Interviewer: The target is the biotin carboxyl carrier protein of acetyl-CoA carboxylase from Actinomycetes.

Target sequence: MADIVSPLPGIFYRKPGPGKPVFVEAGDTVEVGQTIGIVEIMKQFSEIRSSAAGVLAAFLVDDGGTVNPGDVIVTVTEN

Starting minibinder: SEAEDPRKTSELIYKLTEFLMNYPEQGDKEAFLEAFREMAEEVEEKEDFLKLIDLIEKDDVEAAEELLRRLIKDFQERYNAFLASQ

Co-folded model of the target and the binder:
Amino acid sequence: MADIVSPLPGIFYRKPGPGKPVFVEAGDTVEVGQTIGIVEIMKQFSEIRSSAAGVLAAFLVDDGGTVNPGDVIVTVTEN
Amino acid sequence: SEAEDPRKTSELIYKLTEFLMNYPEQGDKEAFLEAFREMAEEVEEKEDFLKLIDLIEKDDVEAAEELLRRLIKDFQERYNAFLASQ
Repeated sequence: MADIVSPLPGIFYRKPGPGKPVFVEAGDTVEVGQTIGIVEIMKQFSEIRSSAAGVLAAFLVDDGGTVNPGDVIVTVTEN
Repeated sequence: SEAEDPRKTSELIYKLTEFLMNYPEQGDKEAFLEAFREMAEEVEEKEDFLKLIDLIEKDDVEAAEELLRRLIKDFQERYNAFLASQ
């Protein structure tokens, strides 16, 4: 089980924009470097990418939720 | 090296973002800048952060914010590239 963290503070979003589909869902297979969400800080967006390959097990932060540096956003069941 | 622990860079980014969001502050600007310089000594991007702190000292808030946004972007890109290399 791998923890995917945000290295930056801000607001977490599951979508690339309003009205768009989410980047990924729980149960999806993800690859290393695959974008799973974005964090807004200083009015700009930074992509949060998976550090592990496997099945996305859970989101621990809601869409629009606040994150602090090092907060776990997602867990991945490796391979 | 100073890049061993990206949390120090992240913490400095967080504190500077908070400071600039509340600018102009009502208090001891010199004490804040001194603390930021001490934190900057502990990060790999020391020279860039010292430059940013100097811009704040000169009240060039627009330039400070622009530089901070670049440092945030650079940090995130390096972090993501590191993840992809594992």

Designer: Every structure and binding effect we discuss is computed, not measured.

Interviewer: The first round is Asn80Tyr, in the binder's fourth helix. Asn80 hydrogen-bonds to the backbone of target Glu47 and rests against Arg49. What happens to predicted affinity?

Designer: It rises sharply, making this the incumbent, our best design so far. Tyr80 lies against target Ile48 and Arg49 and hydrogen-bonds to the Arg49 backbone. Binder Gln76 loses target Leu8 and binder Leu83 slips away from Ser51, but the ring probably compensates by covering more of this strand.

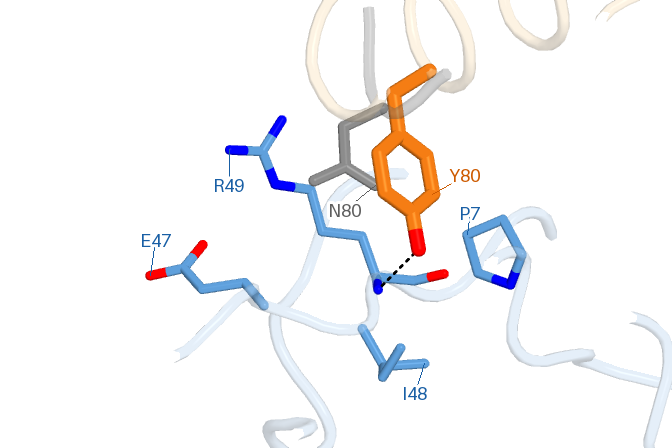
Asn80Tyr, with the old side chain gray, the new one orange, and target Pro7, Glu47, Ile48 and Arg49 blue. Only one of the repeated predictions is pictured each time, with dashes for its possible hydrogen bonds; the discussion ignores those that don't recur across predictions.

Interviewer: Binder Leu83, a turn further along, only grazes target Ser51. Does Leu83Tyr leave binding intact?

Designer: No, it badly impairs predicted binding. Tyr83 settles against Ser51, and binder Ser10 gains target Pro69. Added contacts don't explain a loss, though a bulky ring may suit this polar loop residue poorly.

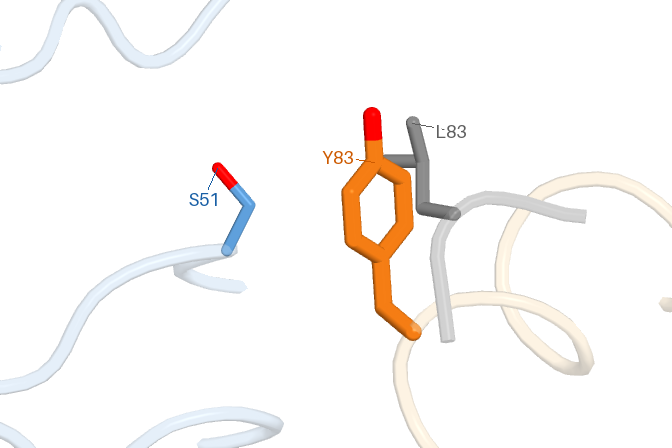
Leu83Tyr beside target Ser51.

Interviewer: Binder Tyr79, on the same helix, leans on target Pro7. True or false: Tyr79Asp would favor binding.

Designer: False; it is predicted to disfavor binding strongly. The variant can't be placed reliably on the target. Aromatic rings stack well against proline, and a short, charged aspartate presumably cannot replace that surface.

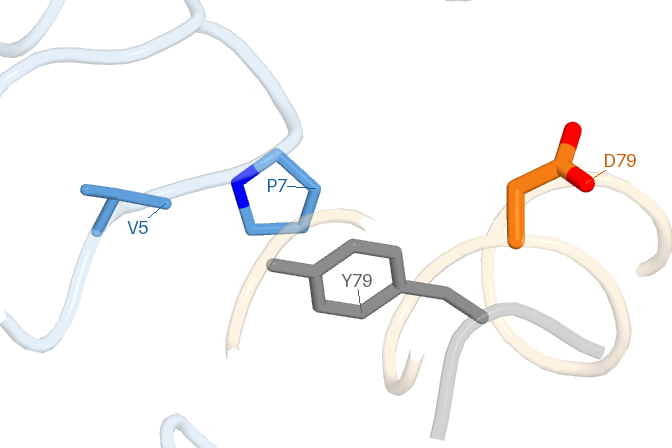
Tyr79Asp near target Val5 and Pro7.

Interviewer: Glu44 sits in a binder loop, with no lasting target contact. Is Glu44Pro worth pursuing?

Designer: Not for binding, which is predicted to be about the same, so the incumbent stays. Pro44 also remains clear of the target, although binder Tyr80 loses target Ile48. The loop apparently tolerates proline's rigidity.

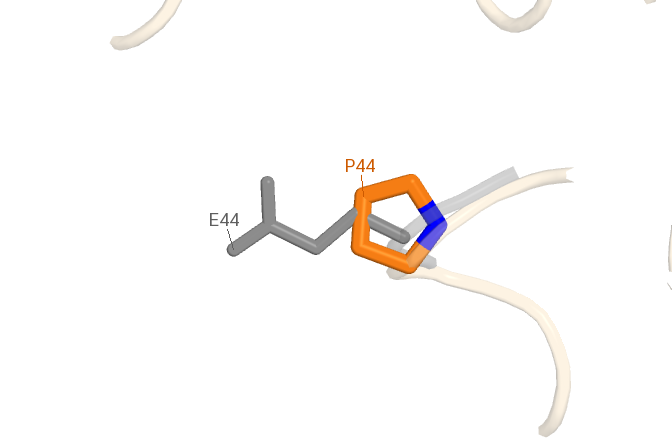
Glu44Pro, with no target residue close enough to draw.

Interviewer: In the fourth helix, binder Leu68 touches target Met42, while binder Ile72 meets Leu8, Ile41 and Met42. If the incumbent acquires Leu68Arg and Ile72Met, which way does binding move?

Designer: Steeply downward, the prediction says. Arg68 keeps Met42 and hydrogen-bonds to target Gln44, while Met72 trades Met42 for Gln44. Binder Met21 gains Met42 as binder Glu65 loses it. A charge and a more flexible chain may disturb this hydrophobic cluster, but I can't apportion the blame.

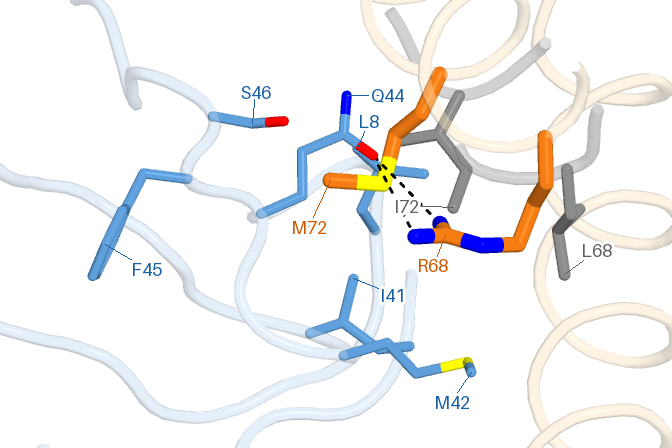
Leu68Arg and Ile72Met among target Leu8, Ile41, Met42 and Gln44.

Interviewer: Take Leu68Tyr alone, again replacing the leucine against target Met42. How does predicted affinity respond?

Designer: It falls a long way. Tyr68 still touches Met42, but binder Glu65 and Ile72 both lose it. The tyrosine's shape or polar hydroxyl may unsettle the fit around that methionine.

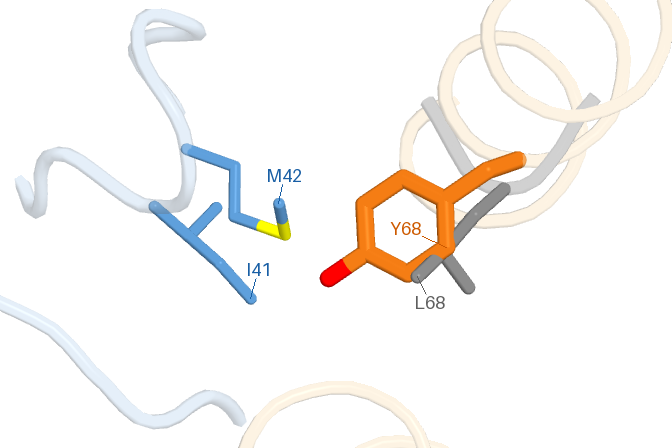
Leu68Tyr near target Ile41 and Met42.

Interviewer: Met21, in the binder's first helix, has no consistent contact with the target. Does binding survive Met21Gln?

Designer: No, predicted binding suffers heavily, and no trustworthy arrangement of the complex emerges. There is no direct contact to lose, so the contacts leave this unexplained.

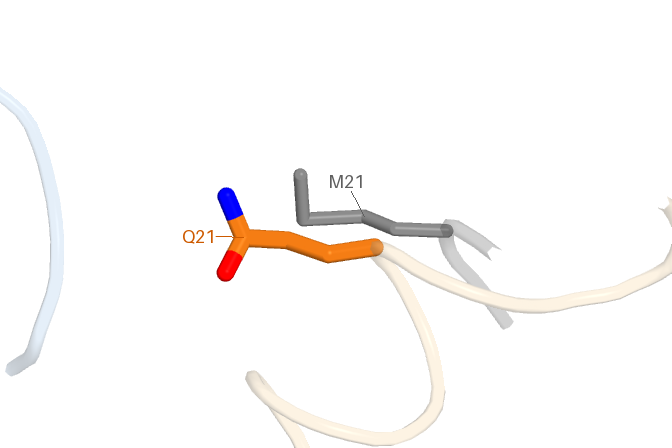
Met21Gln laid onto the earlier design's pose, with no target residue close enough to draw.

Interviewer: Now that same change at the noncontacting Met21 comes with Leu68Phe, at the binder leucine touching target Met42. True or false: Met21Gln with Leu68Phe would favor binding.

Designer: True, in the prediction, and both changes enter the incumbent. Phe68 rests against Met42, Gln21 makes no stable target contact, and binder Thr17 loses Met42. Since Gln21 alone fares so poorly, phenylalanine makes the difference in that background, perhaps by offering methionine an aromatic face without tyrosine's hydroxyl. Phe68 isn't tried alone, so the two may depend on each other.

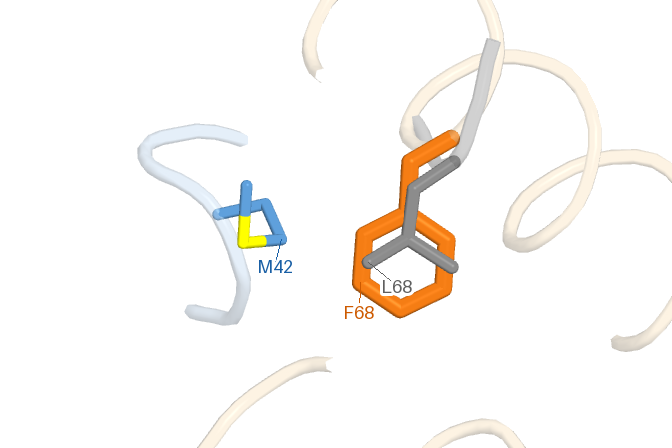
Leu68Phe beside target Met42.

Interviewer: Binder Ser10, in the first helix, hydrogen-bonds to the backbone of target Pro7. Binder Tyr80 holds target Ile48 and Arg49. Is Ser10Trp with Tyr80Gln worth pursuing?

Designer: No, it is predicted to bind far worse, and its placement becomes uncertain. Tryptophan may crowd the space where serine's small hydroxyl fits, and glutamine gives up the ring along the strand. Either could be responsible.

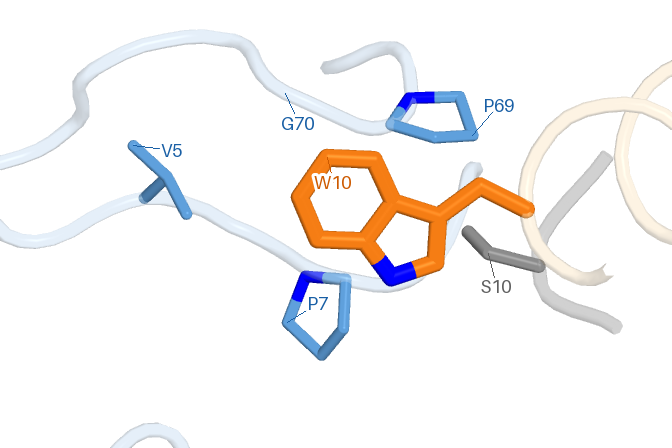
Ser10Trp near target Val5, Pro7, Pro69 and Gly70.

Interviewer: Binder Ile13, in the first helix, contacts target Leu8, and binder Tyr79 covers Pro7. Where would Ile13Leu with Tyr79Leu take binding?

Designer: Far downward, most likely, with no dependable binding geometry predicted. Both replacements are hydrophobic, so shape seems to matter here. This fits a need for a ring at 79, although the altered branching at 13 could also be the cause.

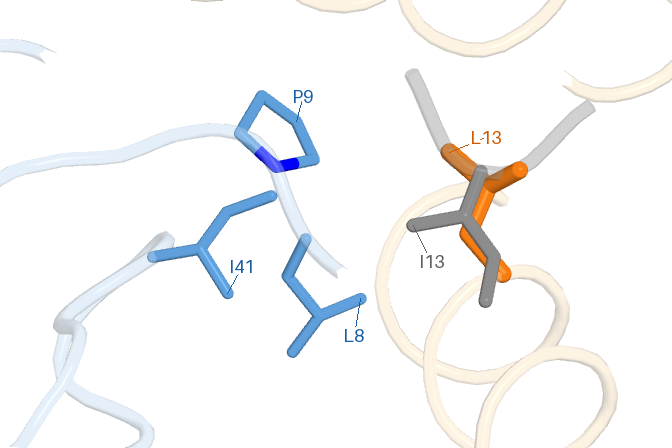
Ile13Leu near target Leu8, Pro9 and Ile41.

Interviewer: Tyr80Asn restores the original residue where the binder's tyrosine meets target Ile48 and Arg49. Describe the effect on predicted affinity.

Designer: It falls. Asn80 touches Arg49 but lacks Ile48 and the backbone hydrogen bond. Binder Gln76 regains target Leu8 while losing a hydrogen bond to Ser46, and binder Leu83 regains Ser51. This supports the idea that tyrosine's broader coverage of the strand is worth more than those recovered contacts.

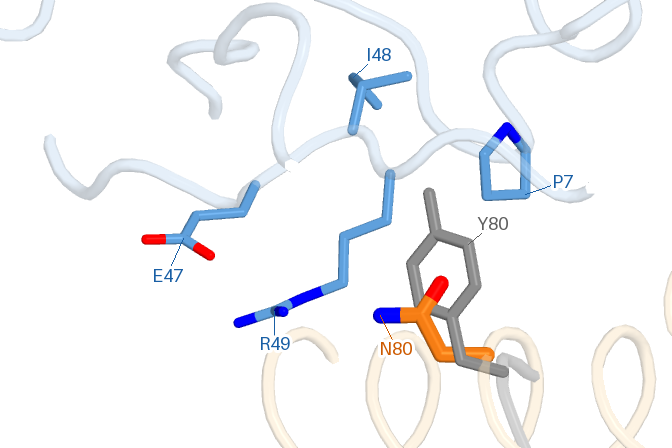
Tyr80Asn near target Pro7, Glu47, Ile48 and Arg49.

Interviewer: Binder Gln76, in the fourth helix, touches target Ser46 and hydrogen-bonds to both it and the Glu47 backbone. Does Gln76Met leave binding intact?

Designer: Yes, and it improves predicted binding, giving a new incumbent. Met76 gives up those hydrogen bonds but nestles against target Pro7, Leu8 and Ser46, while binder Thr17 gains Ile41. Burying the nonpolar Pro7 and Leu8 plausibly pays more than hydrogen bonds that water can also supply.

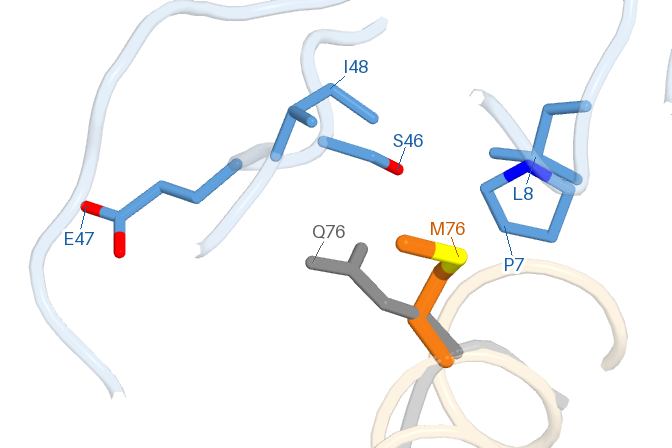
Gln76Met among target Pro7, Leu8, Ser46, Glu47 and Ile48.

Interviewer: Binder Glu57, in the third helix, is off the interface, while Glu65, in the fourth, touches target Met42. True or false: Glu57Ala with Glu65Ile would favor binding.

Designer: False; predicted binding is essentially unaffected, and neither is kept. Ala57 stays away from the target, and Ile65 keeps Met42. Binder Leu20 gains Met42, binder Ile72 shifts from Met42 to Gln44, and binder Arg69 loses its backbone hydrogen bond to Gln44. The gains and losses may cancel.

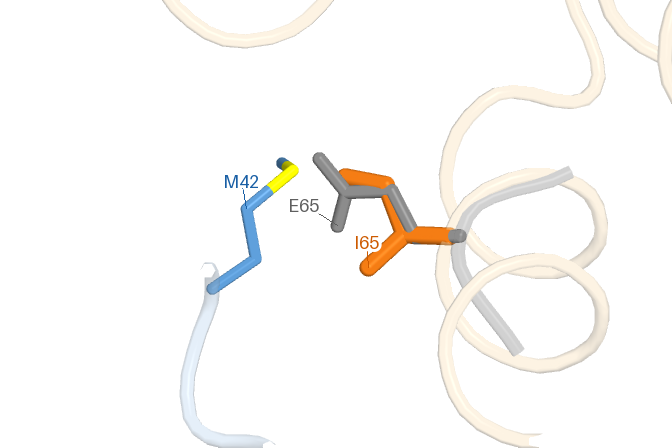
Glu65Ile beside target Met42.

Interviewer: Thr9, in the binder's first helix, makes no persistent target contact. Is Thr9Val worth pursuing?

Designer: No, its predicted binding is much weaker. Val9 doesn't engage the target either. Binder Leu20, Ile72 and Arg69 rearrange as in the previous round, and Arg69 also reaches target Lys43. Since similar shifts cost nothing there, the contacts don't account for this drop.

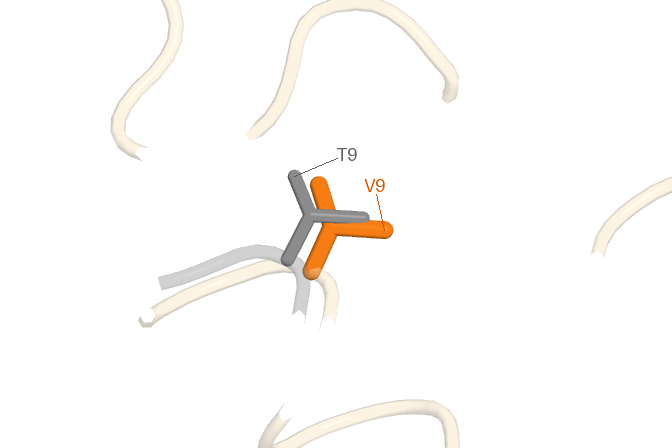
Thr9Val, with no target residue close enough to draw.

Interviewer: Suppose the incumbent acquires Ile72Leu, where the binder's isoleucine bridges target Leu8, Ile41 and Met42. Which direction does binding move?

Designer: Sharply downward, by the prediction. Leu72 keeps Leu8 and Ile41 but swaps Met42 for Gln44, as Met72 does. Binder Arg69 loses its backbone hydrogen bond, and binder Leu20 gains Met42. Those shifts can be harmless, so I suspect the finer fit of isoleucine's branch close to the backbone.

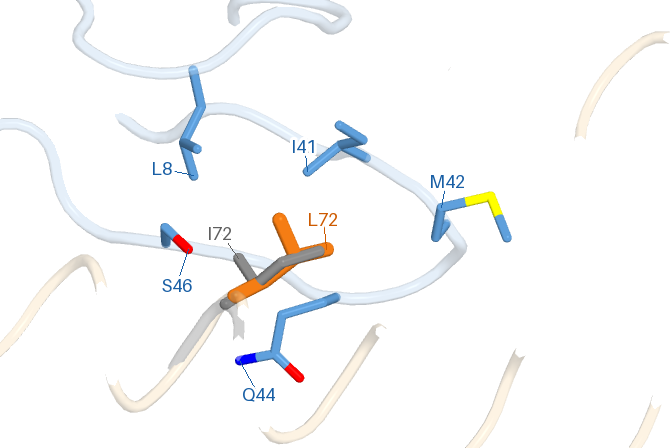
Ile72Leu among target Leu8, Ile41, Met42, Gln44 and Ser46.

Interviewer: What does Leu83Ile do to predicted affinity, at the binder leucine that just brushes target Ser51?

Designer: It holds steady, so leucine stays. Ile83 skims Ser51 just as lightly. This edge position seems to accept either similarly sized side chain, though not the larger tyrosine.

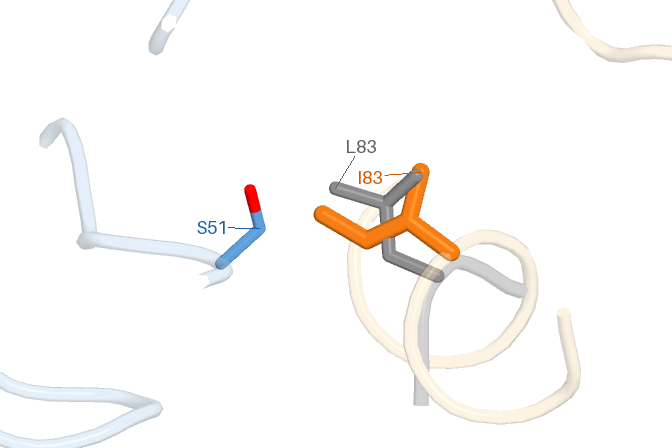
Leu83Ile beside target Ser51.

Interviewer: Binder Lys8, in the first helix, and Arg78, in the fourth, both lack regular target contacts. Do Lys8Arg and Arg78Lys together preserve binding?

Designer: No, they impair predicted binding. Neither new residue engages the target, both charges are retained, and the only addition is binder Leu20 meeting target Met42. The contacts offer no explanation, and the two changes can't be separated.

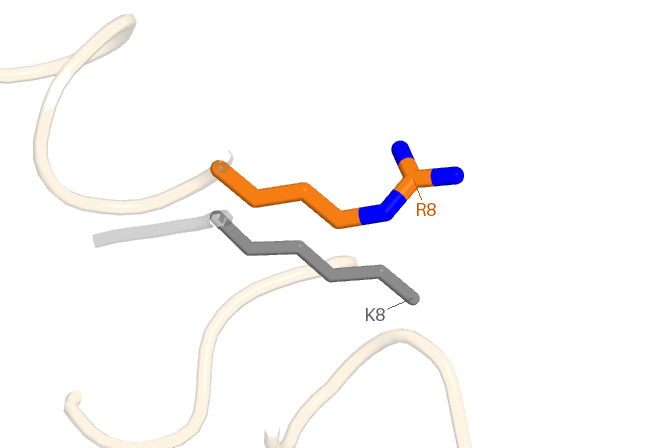
Lys8Arg, with no target residue close enough to draw.

Interviewer: True or false: Glu65Ile by itself, replacing the binder glutamate against target Met42, would favor binding.

Designer: False; predicted binding stays about level, and the incumbent stands. Ile65 keeps Met42, which binder Leu20 and Gln21 now also touch. Binder Ile72 again moves from Met42 to Gln44, and binder Arg69 loses its backbone hydrogen bond. Glutamate's carbon stem may already supply what this spot needs.

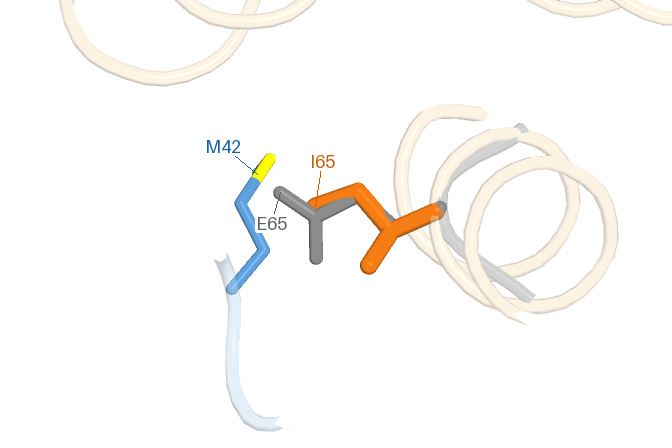
Glu65Ile on its own beside target Met42.

Interviewer: Glu62, early in the binder's fourth helix, holds no contact with the target. Is Glu62Asp worth pursuing?

Designer: Not for binding; the prediction scarcely moves. Asp62 also stays off the interface, where shortening an acidic side chain probably matters little.

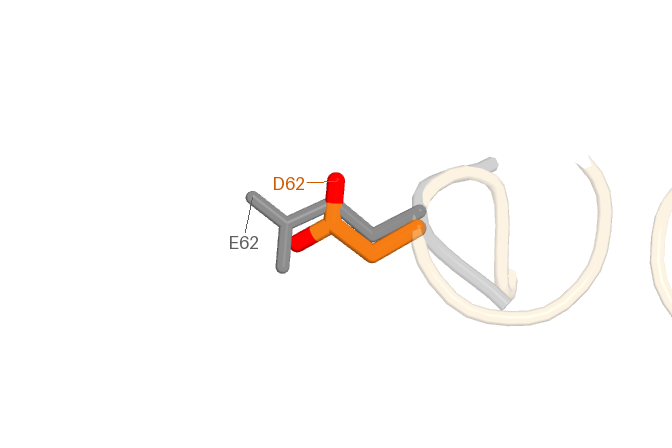
Glu62Asp, with no target residue close enough to draw.

Interviewer: Which design comes out best overall?

Designer: The one carrying Met21Gln, Leu68Phe, Gln76Met and Asn80Tyr. It is predicted to bind far better than the starting design, with a confidently modelled interface.

Final sequence: SEAEDPRKTSELIYKLTEFLQNYPEQGDKEAFLEAFREMAEEVEEKEDFLKLIDLIEKDDVEAAEELFRRLIKDFMERYYAFLASQ

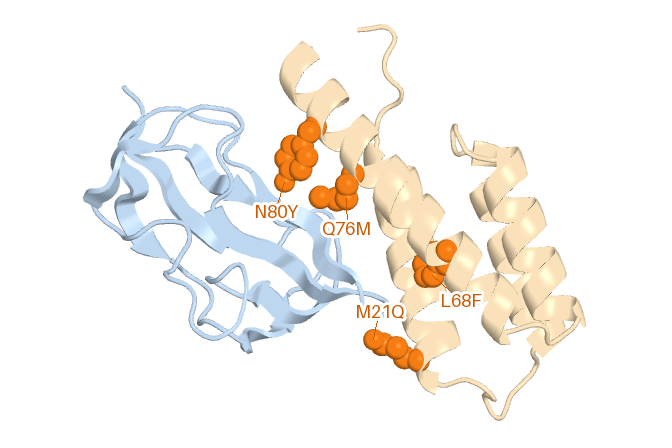
The final complex, with the target pale blue, the binder pale orange, and side chains that differ from the start as orange spheres.

Interviewer: What does this target want from a binder?

Designer: The predictions favor closely fitted nonpolar cover over target Pro7, Leu8, Pro9, Ile41 and Met42. The binder's fourth helix supplies most of it: Ile72 bridges Leu8, Ile41 and Met42, Phe75 and Met76 cover Pro7 and Leu8, and Tyr79 sets a ring against Pro7. Phe68 suits Met42, at least alongside binder Gln21. From the first helix, Ile13 meets target Leu8, while Tyr14 and Thr17 meet Pro9.

Around that patch, the favored design hydrogen-bonds to the target's backbone, from binder Ser10 to Pro7, Arg69 to Met42 and Gln44, and Tyr80 to Arg49. Position 80 favors a ring that also covers target Ile48. Binder Phe75, Tyr14, Thr17 and Arg69 are never varied, so their roles rest on modelled contacts alone.

The predictions argue against tyrosine at binder positions 68 and 83, aspartate at 79, leucine at 72, and glutamine at 21 while 68 is still leucine. Extra hydrophobicity at 65 brings no predicted gain. Even conservative changes without target contacts, such as Thr9Val, can be costly, so neither chemical similarity nor added contacts guarantee that predicted binding will hold.